# Editing an antibody Fv against mouse Cystatin-11

The target, Cystatin-11 from Mus musculus: KTFIRIEEVSALESSVKETLEYVTDEYNKKSEDLYNFRILRILKIMKQVTGHLEYHITVEMQRTTCLKTETSLCDIQKGELHKKIQCYFSVYAIPWVEVFKILKKNCTDIS

The starting Fv, numbered sequentially along each chain: VH: QVQLVQSGAEVKKPGSSVKVSCKASGGTSTSNAIHWVRQAPGQGLEWIGRINIKKGRTNYNQKFKGRATITADKSTSTAYMELSSLRSEDTAVYYCARYSLGDNSLFDYWGQGTLVTVSS VL: QIQLTQSPSSLSASVGDRVTITCSASSSINLLYWYQQKPGKAPKAWIYYASNLYSGVPSRFSGSGSGTDYTLTISSLQPEDFATYYCQQLQRLPLTFGGGTKVEIK

Predicted complex (target, then binder):
Amino acid sequence: KTFIRIEEVSALESSVKETLEYVTDEYNKKSEDLYNFRILRILKIMKQVTGHLEYHITVEMQRTTCLKTETSLCDIQKGELHKKIQCYFSVYAIPWVEVFKILKKNCTDIS
Amino acid sequence: QVQLVQSGAEVKKPGSSVKVSCKASGGTSTSNAIHWVRQAPGQGLEWIGRINIKKGRTNYNQKFKGRATITADKSTSTAYMELSSLRSEDTAVYYCARYSLGDNSLFDYWGQGTLVTVSS
Amino acid sequence: QIQLTQSPSSLSASVGDRVTITCSASSSINLLYWYQQKPGKAPKAWIYYASNLYSGVPSRFSGSGSGTDYTLTISSLQPEDFATYYCQQLQRLPLTFGGGTKVEIK
């Protein structure tokens, strides 16, 4: 597939917000950690438009005080339970029909 | 089984508003997006907008900007579409629809339709 | 927004005929659906991603195309196939439909 255009985009765009929620939910769903992680810093978001939308997302996530079954907004762990990771996600997205697929994922502990 | 059940037909005067409901059942493993599409008599299909019934996020067709409001009640899995400042051109059957795009298996569910007639 | 132009707007054909319906997009897309609608009923999903049949759709139906030009073909028309067929793009908001093609049995 030939790339047509890549541009940096804001987290305020509706489709970006939905994609960020998807990657957060998917990370937490597949994680073996006891606690949920939450995105605290967005380092870079690139939008690639060919025949579809593809997002390239680099974020910092941190372990929260919420167990994996909790859905409310949670505080960030402090002390010995503190954990910070930097994750890159490449995501195929059609947000308006809730189609999302992580194409690539790389996460590194940066605590 | 997935079902989308809509509220009944309505007759409205120009300038008023209508609110159509769409209750989703049986589809908890499918998409949370509910779309609204209308079809005027003898005419084609026109997308109004959508809502994610769990997250509340919406998107609207610019054509209906300022007139359409789509909401949801997460606890009852019900979406609502309100159209204000009605005109005779808004006479149509209004459908809710739920898309599911999965692993090469797609299911597409439509409500039965709600006829809204705008006449003086 | 992406305009979808269907052709023809209506046609009459005999049982057993091969029928072809076209959908032209105003810009290049790859997320194209086809729906079948019978009078008084909601549309039914028929073909997804241009060429894949939904479950339960008879094999006499096929879809093809890419970019801006798409077709729906019925290889041997049956009485239950008379309906209106709509294409829809899911590429960009607002989601748009073609104007429809009404297929009537002669």
């Amino acid at each position: 597939k030939t790339f047509i255009r890549i541009e940096e985009v804001s987290a305020l765009e509706s489709s970006v917000k939905e994609t960020l929620e998807y990657v957060t939910d998917e990370y937490n769903k597949k994680s073996e950690d006891l606690y949920n992680f939450r995105i605290l810093r967005i380092l870079k978001i690139m939008k690639q438009v060919t025949g579809h939308l593809e997002y390239h997302i680099t974020v910092e996530m941190q372990r929260t005080t919420c167990l994996k079954t909790e859905t409310s907004l949670c505080d960030i762990q402090k002390g010995e339970l503190h954990k910070k990771i930097q994750c890159y996600f490449s995501v195929y997205a059609i947000p308006w029909v809730e189609v999302f697929k992580i194409l690539k994922k790389n996460c590194t502990d940066i605590s | 089984q997935v079902q989308l059940v809509q509220s009944g037909a309505e007759v409205k005067k120009p300038g008023s508003s209508v609110k159509v409901s769409c209750k989703a059942s049986g589809g908890t493993s499918t998409s949370n997006a509910i779309h609204w599409v209308r079809q005027a008599p003898g005419q084609g299909l026109e997308w109004i907008g959508r809502i994610n019934i769990k997250k509340g996020r919406t998107n609207y067709n610019q054509k209906f900007k300022g007139r359409a409001t789509i909401t949801a009640d997460k606890s009852t899995s019900t979406a609502y579409m309100e159209l204000s400042s009605l005109r005779s051109e808004d006479t149509a059957v209004y459908y809710c629809a739920r898309y599911s795009l999965g692993d090469n298996s797609l299911f597409d569910y439509w409500g039965q339709g709600t006829l809204v007639t705008v006449s003086s | 927004q992406i305009q979808l132009t269907q052709s023809p707007s209506s046609l009459s054909a005999s049982v057993g005929d091969r029928v072809t319906i076209t959908c032209s997009a105003s810009s290049s897309i790859n997320l194209l659906y086809w729906y079948q609608q019978k009078p008084g009923k909601a549309p039914k999903a028929w073909i997804y991603y241009a060429s894949n049949l939904y479950s339960g759709v008879p094999s006499r139906f096929s879809g093809s195309g890419s970019g801006t030009d798409y077709t729906l073909t019925i290889s041997s028309l049956q009485p239950e196939d008379f309906a209106t067929y709509y294409c829809q793009q899911l590429q960009r908001l607002p989601l748009t439909f073609g104007g429809g093609t009404k297929v009537e049995i002669k």

All structures and binding outcomes here were computed, and none has been tested by experiment.

## Step 1: light L31->S and light Q91->W

With light L31->S and Q91->W in place, the binder was predicted to fare as poorly as the starting design, which remained the reference. The edits put a small polar group in CDR-L1 and a large aromatic one in CDR-L3. Neither design could be placed reliably on the target, so there were no contacts to compare.

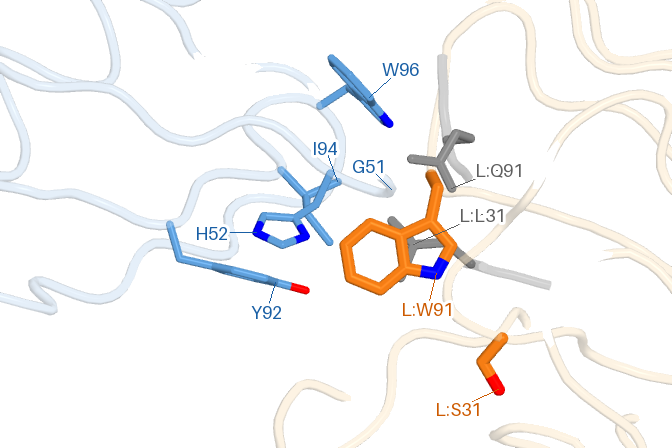
Light Q91->W and L31->S with target G51, H52, Y92, I94 and W96, showing old side chains in gray, new ones in orange and target residues in blue. Each close-up shows one of several predicted models, with close polar atoms joined by dashes; the description keeps to bonds found in a majority of the models.

## Step 2: heavy R57->K and light L31->F

With heavy R57->K and light L31->F, the binder was expected to bind just as weakly as the reference. Lysine preserved the positive charge in CDR-H2, and phenylalanine enlarged a hydrophobic side chain in CDR-L1. The binding mode remained uncertain, and both edits were dropped.

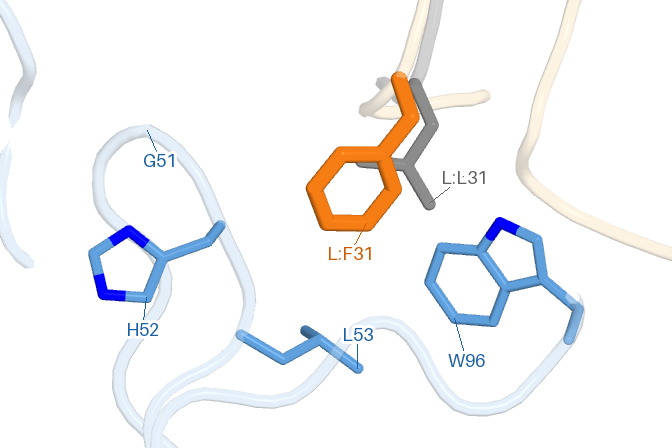
Light L31->F with target G51, H52, L53 and W96, the old binder overlaid on the new pose.

## Step 3: heavy S105->A

Heavy S105->A was predicted to favor complex formation, and the variant became the reference. The Fv now took up a definite position, although the new alanine in CDR-H3 made no lasting contact with the target. Removing the hydroxyl may have changed the loop's preferred shape, but the contacts did not explain the gain.

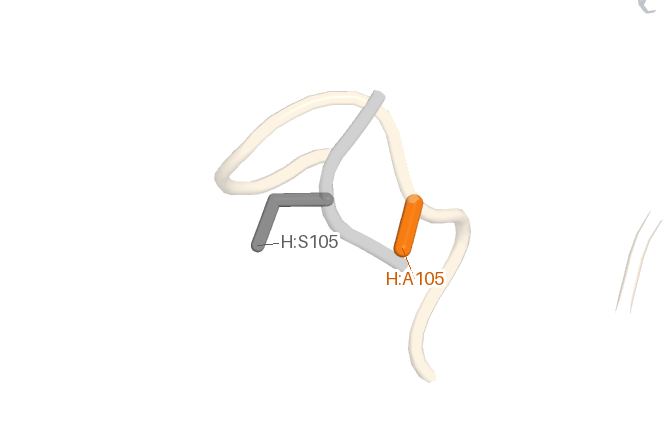
Heavy S105->A, with the old binder overlaid on the new pose and no target residue near enough to draw.

## Step 4: heavy H35->M, heavy R57->H, light L93->I and light L95->Y

With heavy H35->M and R57->H and light L93->I and L95->Y in place, the modelled binder slightly underperformed the reference. It also sat differently on the target. Heavy R57 had formed a salt bridge with target E21, whereas histidine lay against target E98 and hydrogen-bonded to it. Heavy M35 lost the histidine's faint contact with target W96 and V97. Light L93 had rested on target W96, but isoleucine only grazed target S14; light Y95 met target W96 as leucine had.

The lost charge pairing and reduced cover of the tryptophan were plausible costs, though neither was isolated. None of the edits was kept.

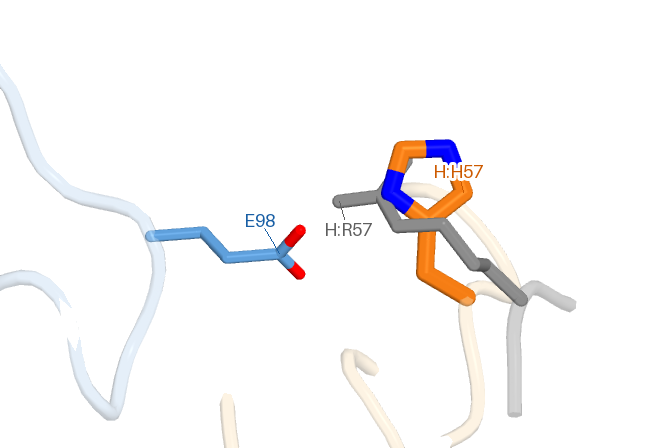
Heavy R57->H with target E98, the old binder overlaid on the new pose.

## Step 5: heavy S31->Y, A33->V, Y99->L and D103->E

With heavy S31->Y, A33->V, Y99->L and D103->E, the binder was expected to bind more tightly. In CDR-H3, heavy Y99 had packed against target V97, and leucine reached both V97 and V99. Heavy E103 lay against target Y92, where the shorter aspartate had made no stable contact. In CDR-H1, glancing contacts with target E98 extended to target V99 for heavy Y31 and to target V97 for heavy V33.

The Fv shifted, bringing light L95 onto target V97, while heavy R50 lost its salt bridge to target E18 and its packing with W96. A better nonpolar fit around the target's valines may have outweighed those losses. All four edits entered the reference, with no way to apportion the credit.

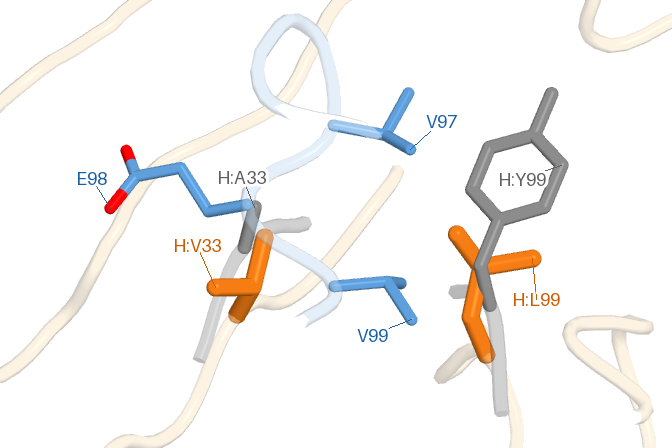
Heavy Y99->L and A33->V with target V97, E98 and V99.

## Step 6: heavy V33->Y

Heavy V33->Y was predicted to disfavor complex formation strongly. Valine had only brushed target V97 and E98, yet with tyrosine no dependable binding mode remained. The position probably lacked room for an aromatic ring, since the smaller alanine and valine had both been accommodated. Valine stayed.

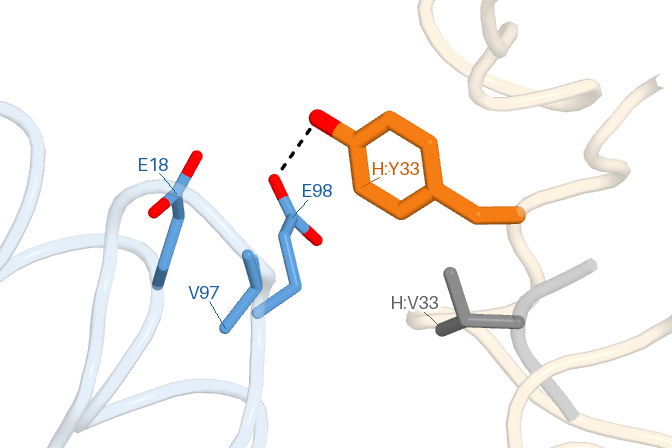
Heavy V33->Y with target E18, V97 and E98.

## Step 7: heavy K54->L and light Q91->H

With heavy K54->L and light Q91->H in place, the binder roughly matched the reference in predicted binding. Heavy L54 in CDR-H2 lost the lysine's marginal contact with target D25, and light H91 skimmed target W96 as glutamine had. Elsewhere, heavy Y31 gained packing with target V97, and light L90 with target I94 and V97. Salt bridges from heavy K55 to target D25 and from heavy R57 to target E21 disappeared. Gains and losses may have cancelled, and the reference was unchanged.

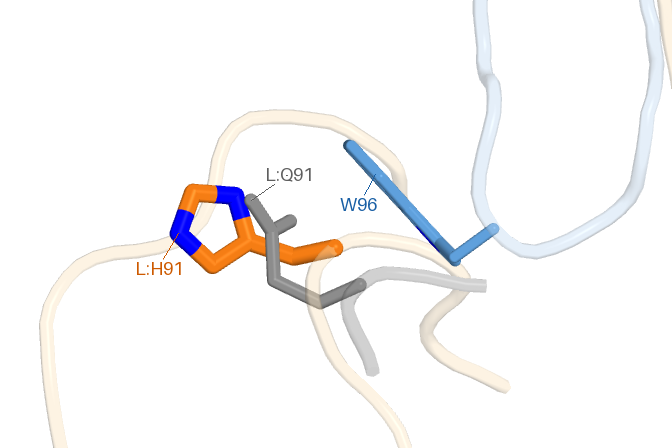
Light Q91->H with target W96.

## Step 8: heavy L106->I

With heavy L106->I, the binder was expected to bind slightly more tightly, and the edit was carried forward. Neither isomer held a steady contact with the target. Moving the branch closer to the backbone may have adjusted the packing of CDR-H3, an indirect effect that the contacts could not confirm.

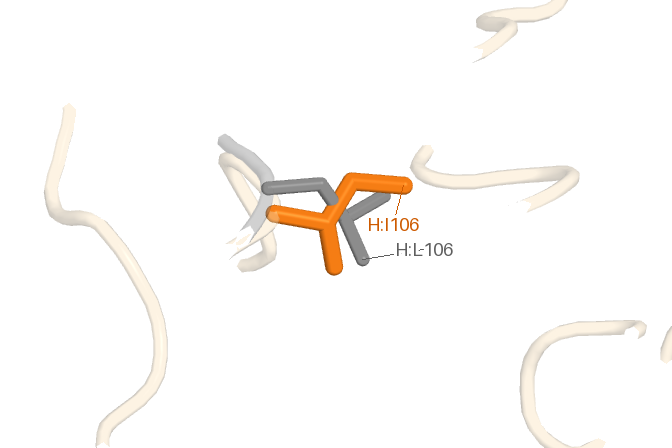
Heavy L106->I, with no target residue near enough to draw.

## Step 9: heavy S100->I and light Q91->Y

Together, heavy S100->I and light Q91->Y were predicted to disfavor complex formation. Both positions stayed at the fringe of the interface, heavy 100 by target V99 and light 91 by target W96. Heavy L101 and A105 gained packing with target V99, and light Y49 replaced light N30 against target G51. Heavy R57, however, lost a salt bridge with target E18, which perhaps cost more than the new packing returned. Both edits were discarded.

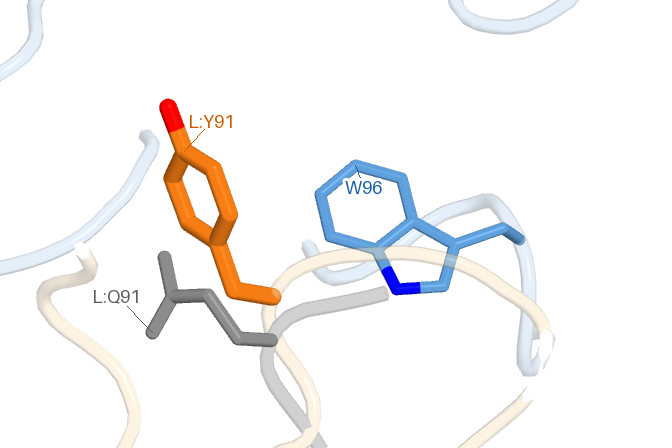
Light Q91->Y with target W96.

## Step 10: heavy L99->K and light N30->S

With heavy L99->K and light N30->S in place, the modelled binder fell far short of the reference. Heavy L99 had covered target V97 and V99, and light N30 had lain against target G51; the variant could not be placed with confidence. Burying a charge against valines was the likelier cause, although the serine's effect was not tested separately. Neither edit was kept.

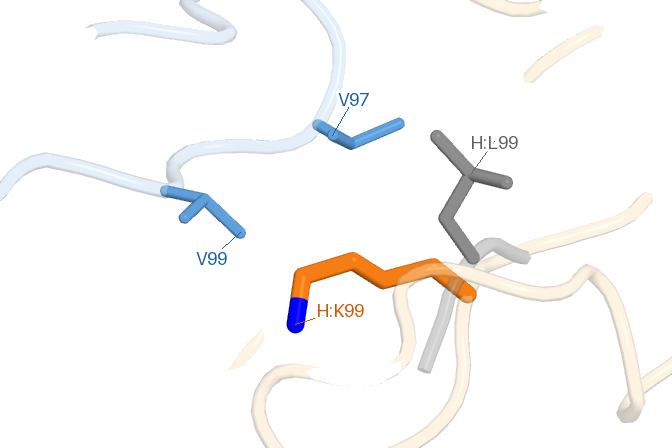
Heavy L99->K with target V97 and V99, the old binder overlaid on the new pose.

## Step 11: heavy N32->L and D108->E

With heavy N32->L and D108->E, tighter binding was expected, and the pair joined the reference. Neither position, in CDR-H1 and CDR-H3 respectively, engaged the target consistently before or after. A backbone hydrogen bond appeared between heavy T28 and target K29, suggesting that one or both edits had helped settle CDR-H1 against the target's helix.

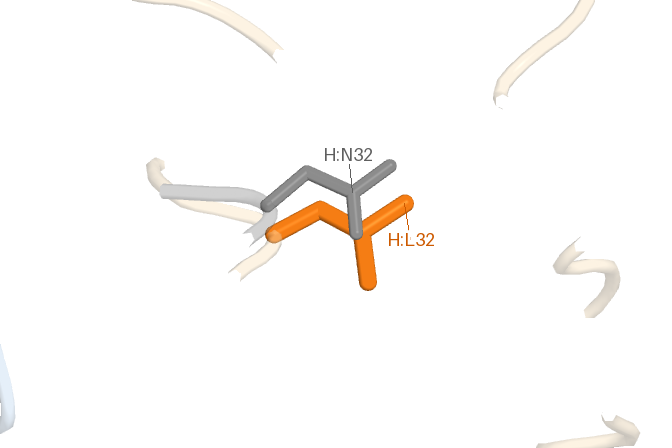
Heavy N32->L, with no target residue near enough to draw.

## Step 12: heavy R57->E and L101->F

Heavy R57->E with L101->F was computed to make complex formation far less favorable. The arginine had packed against target E18 and formed salt bridges with target E18, E21 and E98, whereas heavy L101 had scarcely reached target V99. After the edits, no reliable pose remained. A glutamate facing this acidic cluster was probably repelled, though the bulkier phenylalanine may also have contributed. The reference was retained.

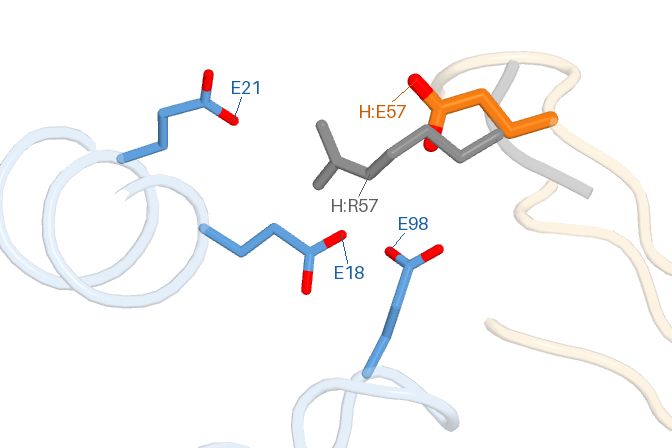
Heavy R57->E with target E18, E21 and E98.

## Step 13: heavy S29->Q and R50->H

With heavy S29->Q and R50->H in place, the binder was predicted to outbind the reference. Heavy S29 had only grazed target K29, while Q29 made a backbone hydrogen bond with it. In CDR-H2, heavy R50 had hydrogen-bonded to the backbone of target W96 and met target E98 through packing and a salt bridge. Histidine instead rested against target V97.

A compact ring may have suited this nonpolar spot, especially as heavy R57 still paired with target E98, but the gain could equally have come from the helix contact. Both edits were adopted.

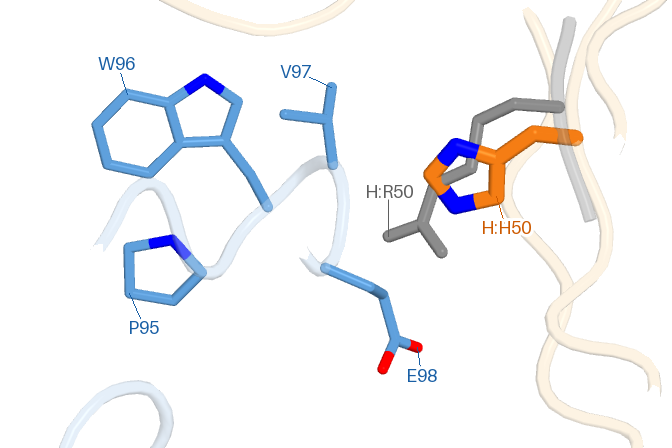
Heavy R50->H with target P95, W96, V97 and E98.

## Step 14: light L90->M and L95->M

With light L90->M and L95->M, the binder was expected to bind about as tightly as the reference. In CDR-L3, M90 preserved a backbone hydrogen bond with target W96 and added packing against target V97, which light M95 contacted as leucine had. Heavy H50 and R57 gained packing with target E98 and E18, respectively. In exchange, heavy T30 lost its packing with target Y22, heavy L99 its packing with target V99, and light N30 its hydrogen bond to the backbone of target G51. The flexible methionines seemed merely to redistribute contacts, and the leucines stayed.

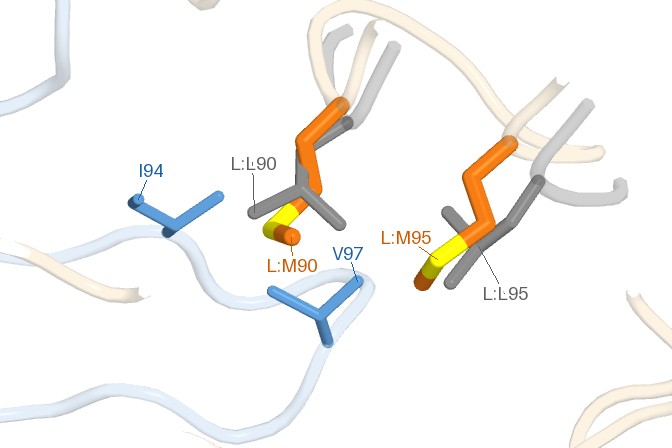
Light L90->M and L95->M with target I94 and V97.

## The resulting design

The best design came from step 13 and was predicted to bind far better than the start. Its edits were all in the heavy chain: S29->Q, S31->Y, N32->L, A33->V, R50->H, Y99->L, D103->E, S105->A, L106->I and D108->E.

Its sequence: VH: QVQLVQSGAEVKKPGSSVKVSCKASGGTQTYLVIHWVRQAPGQGLEWIGHINIKKGRTNYNQKFKGRATITADKSTSTAYMELSSLRSEDTAVYYCARLSLGENAIFEYWGQGTLVTVSS VL: QIQLTQSPSSLSASVGDRVTITCSASSSINLLYWYQQKPGKAPKAWIYYASNLYSGVPSRFSGSGSGTDYTLTISSLQPEDFATYYCQQLQRLPLTFGGGTKVEIK

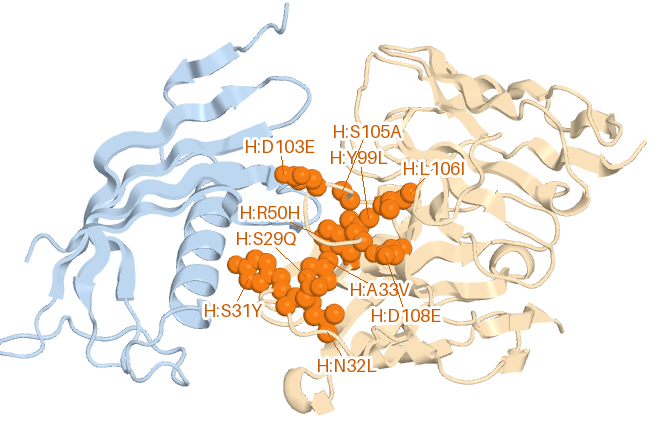
The whole final complex, with the target in pale blue, the binder in pale orange and side chains that differ from the start as orange spheres.

## What the predictions favored

The predictions favored nonpolar or compact, largely neutral side chains over target W96, V97 and V99. Heavy L99 spanned the valines, heavy H35, heavy H50 and light L95 met V97, and light L93 and the backbone hydrogen bond of light L90 held W96. At the edge, light L31 covered target I94, heavy E103 and light Y49 engaged target Y92, and light N30 bonded to target G51.

The target's acidic helix called for positive charge and hydrogen bonding. Heavy K55 paired with target E21 and D25, and heavy R57 with target E18, E21 and the strand residue E98, which heavy N52 also hydrogen-bonded. Heavy T30 and Y31 lay against target Y22 and bonded to target E26 and D25, respectively, while heavy T28 and Q29 made backbone hydrogen bonds with target K29.

The largest predicted losses argued against a bulky ring at heavy 33 and, less conclusively because the edits were paired, a positive charge at heavy 99 or a negative one at heavy 57. No variant with an aromatic residue at light 91 improved on its reference. Conservative changes away from direct contact were worth making: alanine was favored at heavy 105 and, slightly, isoleucine at heavy 106.